Scientist: This site on a bacterial gamma-glutamylcyclotransferase mixes acidic and basic side chains with exposed prolines. How does a minibinder cover the nonpolar patches while accommodating the charges?

The target sequence is: MFYFAYGSNMSVPRLQARIPSARFYCSAVLPGYQLRFHKKGADGSAKCDVVETGMPGHEVHGVVFEFDLRHKPILDRYEGPRYRDKRVPVKTATGESLEVFLYEVGDKQAYTDPRLQPFDWYKQHVLQGARAAKLPEDYIQESILSVSTREDPDPKRERRELSIYPPDP

The starting binder is: EDEEEFEEAFEEVLDAILEFYESRFKNALKSYEKGGITRKQLIELIEVTAEVFQQQLQILSSLTDLDEVEEFYEDFLDNDA

A model of the two together, with the target as the first chain:
């Protein structure tokens, strides 16, 4: 079963902390969509979503993971009720079409707010995943690095979230 | 009263959990009907979904006060893709 990640789940160590059997398969492109940091998090911050625009120049870059079918309900529980899963084609680096599932916000009117900012640590997960997968630098710059963040008022949560990465030398 | 607040919060969370897993079972059937998974894969997916659902019910049954219920619900809603 192929899962397309475009947000914090692109981080292999983060995803494997939740779903140990998850395996990096390839990088891929979702055409006709744009990345947004606008899903309302329970912590008052913004999380990632994708918006289908249908415009030919719009695309989202991400990572395809291979999962055991038996782990799908575990991932569904982590994604919760405000994301819905959707089967879509993505394009691999060789131009092949691959059928995957992704999570998108199901009720965007109810559960998105474009004025929210992601926390610093959340964007670090997205960046780590994007860089490890070698996503195009101009995509990283335009769609990820350009996004303003705020400091998490709970420093214990930030420390806990980032503890899966090696400390700086 | 704390007991009344606990019962109301517990019922709200239980309703949310029931609705969530109902949608997951229906999604598995829909995937099979569209030819996205085989009949064997459908049964396996339903079986594992039921196991995860049972685990959530076991956690719910262990909750004893309003703080625990609110913490569980916050975790259920604290998601990111």

Colleague: We can compare each variant with the best design so far. The structures and binding outcomes are all computed predictions, not measurements.

Scientist: The binder's E44, in helix 2, forms a salt bridge with target R70. What does E44W do?

Colleague: The predicted effect is strongly negative. Tryptophan lies against target L69 and R70, but the salt bridge is gone. A bulky, uncharged ring probably suits this spot poorly.

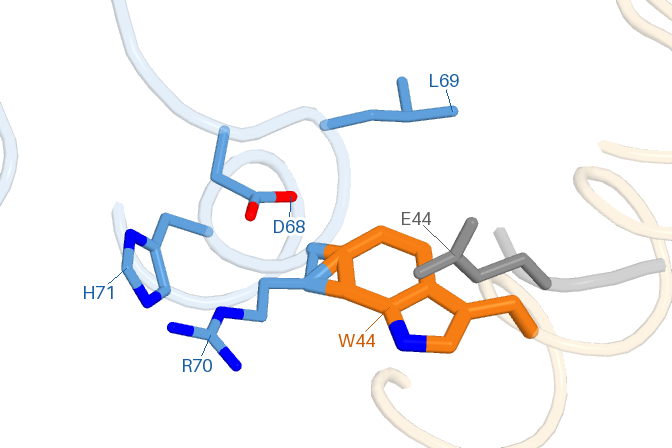
E44W beside target D68, L69, R70 and H71, with the old side chain gray, the new one orange and target residues blue. Only one of the repeated predictions is pictured each time, with dashes for its possible hydrogen bonds; the description keeps to bonds found in a majority of the models.

Scientist: And E44D, shortening that same partner of target R70?

Colleague: It is predicted to be tolerated, but is not kept. Aspartate still pairs with R70, and binder E47 joins in, so either acid seems to serve.

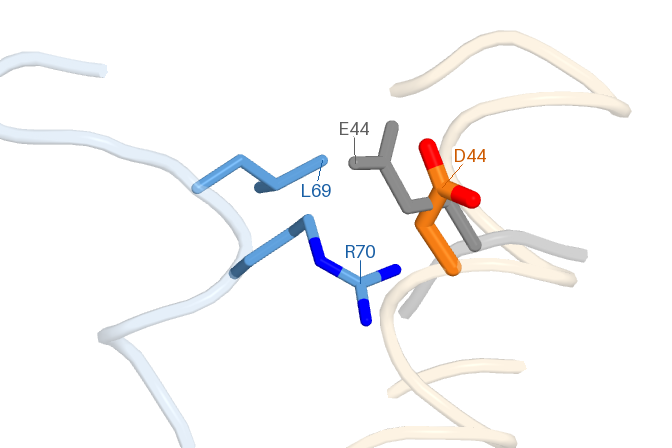
E44D with target L69 and R70.

Scientist: Binder R24, in helix 1, pairs with target D85 and touches D76, while binder E74 grazes target A42. What about R24N with E74L?

Colleague: That variant is inferior by the score. Asparagine loses the salt bridge and hardly reaches D76, while leucine stays marginal. The lost charge pair is the likelier cause, though neither change is isolated.

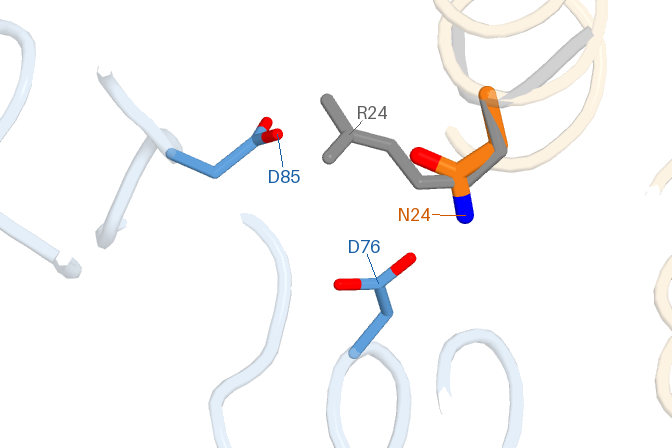
R24N with target D76 and D85.

Scientist: In helix 3, binder D75 makes a salt bridge to target R77. How does D75W fare?

Colleague: It is predicted to be very damaging. The ring rests on R77 without balancing its charge, and hydrogen bonds shift in the binder's tail. Both may contribute.

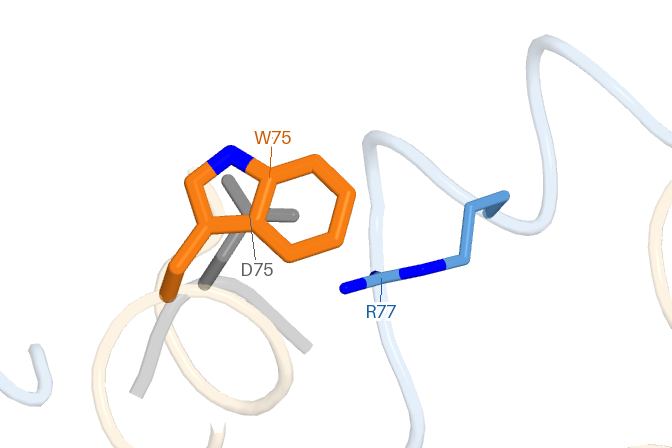
D75W with target R77.

Scientist: Binder F72 brushes target R77. In the tail, D80 pairs with target R14 and R18, hydrogen-bonds to S8 and touches K47 and Y122. What happens with F72Y and D80I?

Colleague: Their predicted effect is negative. Tyrosine remains peripheral, and isoleucine only leans on R14. Losing the tail's polar contacts may explain it, but the changes come together.

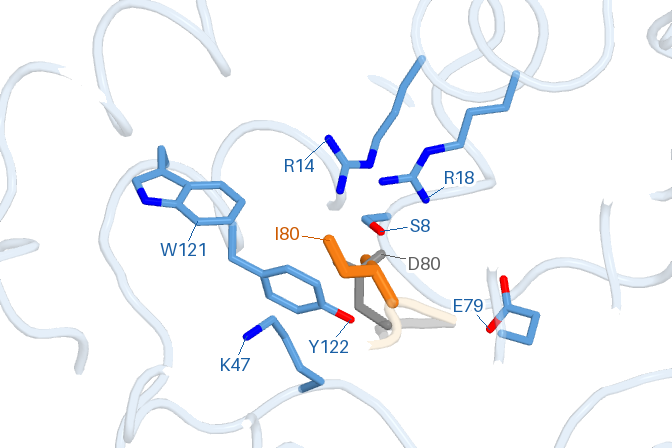
D80I among target S8, R14, R18, K47 and Y122.

Scientist: The binder's F76 lies against target R77 and P81. What about F76S?

Colleague: By the score, it is far inferior. Serine scarcely reaches either residue, and neighboring contacts go too, including binder D75's salt bridge. Nonpolar bulk here probably seats helix 3.

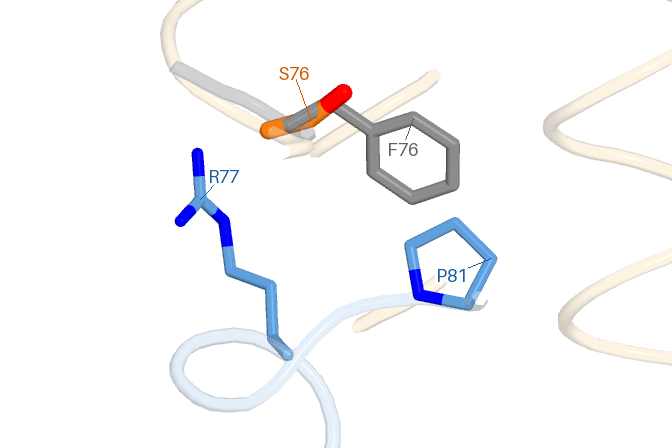
F76S with target R77 and P81.

Scientist: Binder T49, in helix 2, sits on target P73. What does T49K do?

Colleague: It is predicted to be severely damaging. No reliable bound arrangement emerges, so there are no new contacts to describe. A long, charged side chain may simply not fit against the proline.

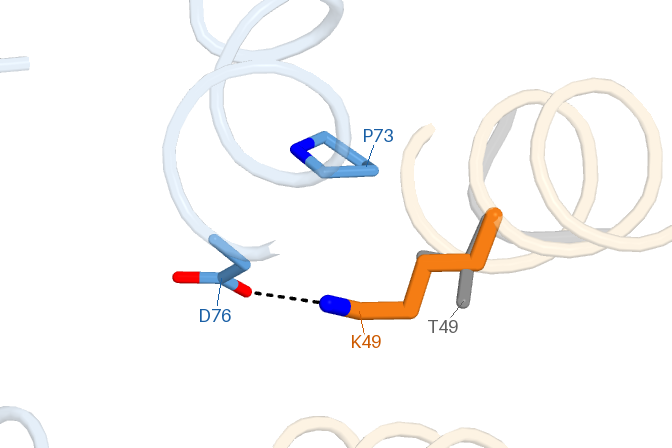
T49K with target P73 and D76.

Scientist: Binder R24 contacts target D76 and D85, but also lies near the positive K72. And R24K?

Colleague: The predicted effect is neutral, so arginine stays. Lysine keeps the D76 contact and D85 salt bridge, suggesting that positive charge matters more than arginine's shape.

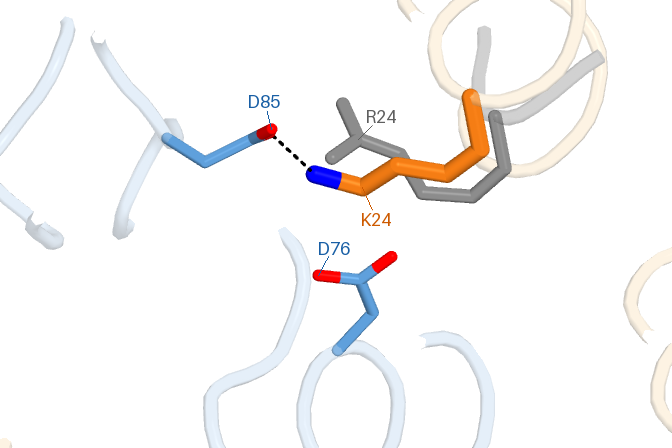
R24K with target D76 and D85.

Scientist: Binder F20 covers target D76, R77, G80 and P81. Suppose F20M comes with E44D, at the salt bridge to target R70?

Colleague: The pair is inferior by the score. Methionine loses R77, and aspartate now only grazes target L69 and R70. Since E44D alone is tolerated, losing the aromatic ring is the likelier cause, though the changes may interact.

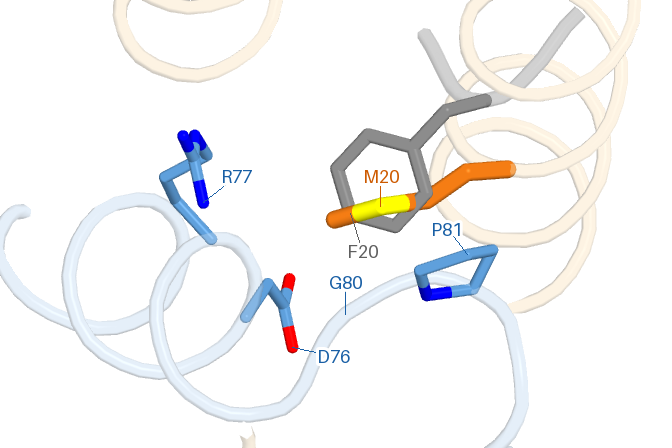
F20M with target D76, R77, G80 and P81.

Scientist: Binder N27 hydrogen-bonds to target D85, and binder D80 bridges target R14 and R18. What about N27S with D80S?

Colleague: They are predicted to be tolerated, and the starting design stays. Both serines hydrogen-bond to those same partners, which may compensate for the missing salt bridges.

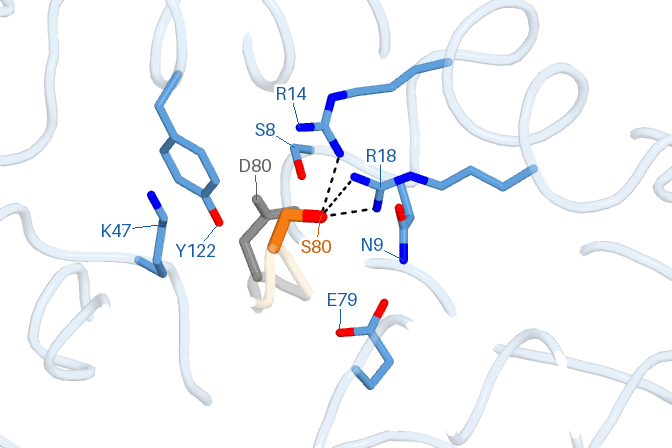
D80S among target S8, N9, R14 and R18.

Scientist: Binder Q56 hydrogen-bonds to target R77, while binder D78 sits near another acid, target D43. How do Q56D and D78N fare?

Colleague: Their predicted effect is positive, and both are carried forward. D56 forms a salt bridge with R77, which binder D75 gives up, and N78 rests on target A42. A new charge pair and relief from repulsion are both plausible reasons, and I cannot separate them.

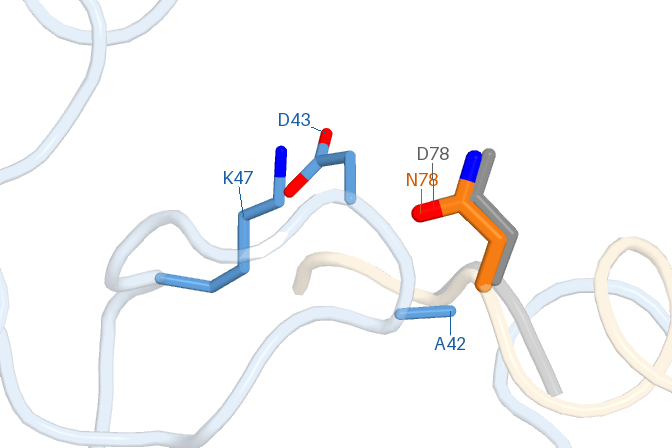
D78N with target A42, D43 and K47.

Scientist: The binder's terminal A81 touches target Y6 and Y83 and makes backbone hydrogen bonds. What does A81E do?

Colleague: It is about level by the score, so alanine stays. Glutamate adds hydrogen bonds to target Y3 and the backbone of Y6 and G7. The cost of stripping water from its charge may cancel them.

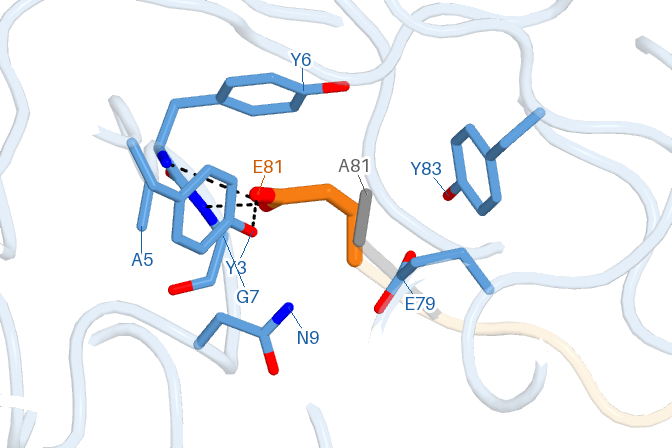
A81E among target Y3, Y6, G7 and Y83.

Scientist: Binder N79 touches target E79 and Y83 and hydrogen-bonds to K39 and the Y78 backbone. What about N79G?

Colleague: It is predicted to be advantageous, and joins the best design so far. Glycine keeps only its backbone bond to K39, but binder L77 gains one to K39, and binder D80 gains backbone bonds to target S8 and E79. Glycine's flexibility probably lets the tail settle more comfortably.

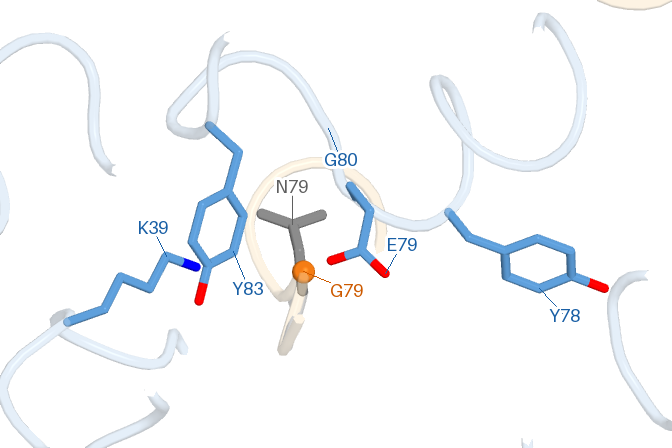
N79G among target K39, Y78, E79 and Y83.

Scientist: Binder L77 lies on target P81 and R82. And L77I?

Colleague: The change is predicted to be tolerated, but is not adopted. Isoleucine keeps those contacts and adds target A42, so either branching pattern appears to fit.

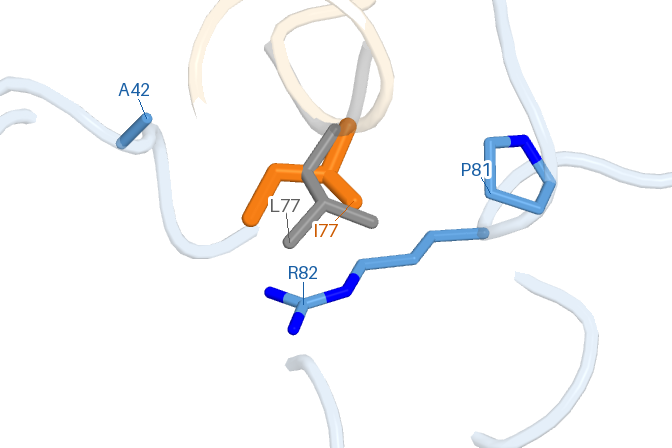
L77I with target A42, P81 and R82.

Scientist: Binder G79 meets target K39 through its backbone. What does G79E do?

Colleague: The predicted effect is negative. Glutamate forms a salt bridge with K39 and touches target R82 and Y83, but binder L77 loses its K39 bond and binder N78 leaves target A42. The new pair apparently does not repay the disturbance.

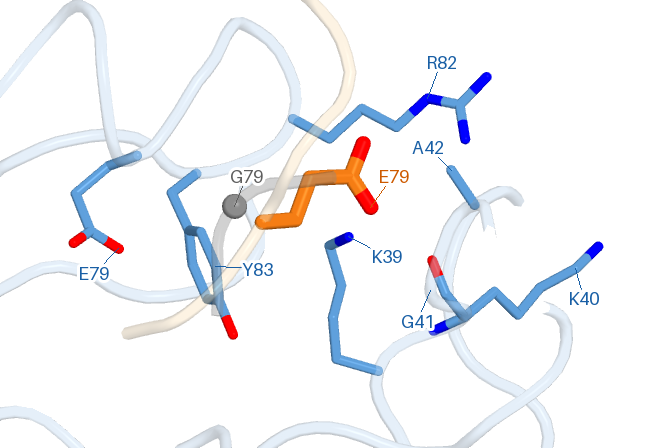
G79E among target K39, A42, R82 and Y83.

Scientist: Binder F76 still touches target R77 and P81, and binder D80 pairs with target R14 and R18, near the acidic E79. What about F76I with D80M?

Colleague: Together their predicted effect is neutral, and neither is kept. Isoleucine retains P81, binder D75 regains its R77 salt bridge, and methionine lies against target K47, W121 and Y122. Nonpolar contact and less repulsion may offset the lost charge pairs.

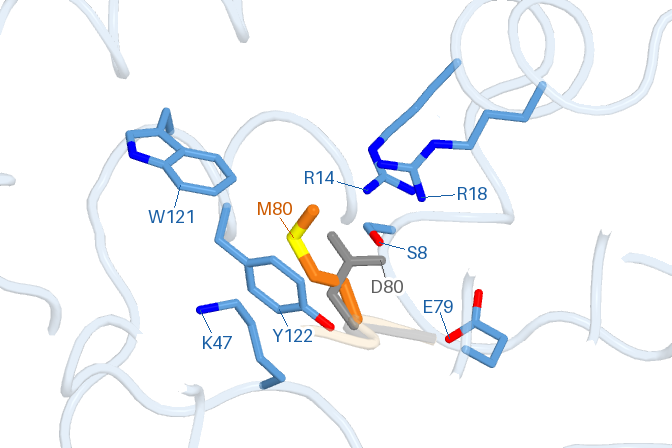
D80M among target R14, R18, K47, W121 and Y122.

Scientist: Which design is best overall?

Colleague: The one carrying Q56D, D78N and N79G, which is far superior to the start by the score and has a confidently predicted interface.

Its sequence is: EDEEEFEEAFEEVLDAILEFYESRFKNALKSYEKGGITRKQLIELIEVTAEVFQQDLQILSSLTDLDEVEEFYEDFLNGDA

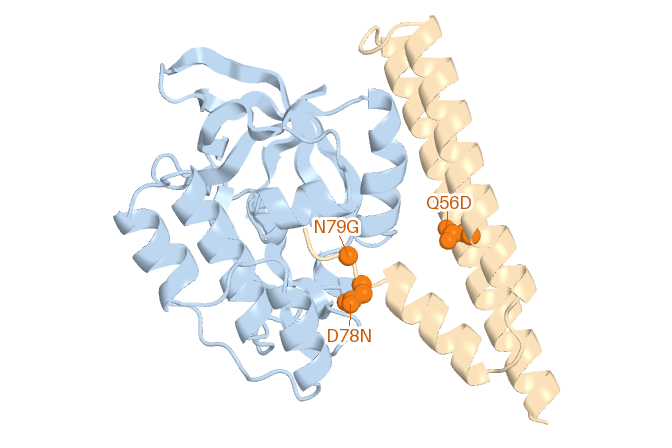
The final complex, with the target pale blue, the binder pale orange and side chains that differ from the start as orange spheres.

Scientist: So what does this target want from a binder?

Colleague: The predictions favor covering its prolines. Binder L45, V48, T49 and V52 surround target P73, while binder F20, F76 and L77 cover target P81. Position 20 seems to prefer an aromatic ring, and 76 and 77 suit sizeable nonpolar side chains.

Around these, they favor a positive residue at binder 24 for target D85, and an acid at 56 for target R77 together with a neutral residue at 78. In the binder's tail, glycine does best at 79 and alanine suffices at 81. Aspartate at 80 pairs with target R14 and R18, though serine and methionine are tolerated in paired changes.

They argue against tryptophan at binder 44 or 75, lysine at 49, serine at 76 and glutamate at 79. An added salt bridge or hydrogen bond need not improve predicted binding, especially when neighboring contacts are lost.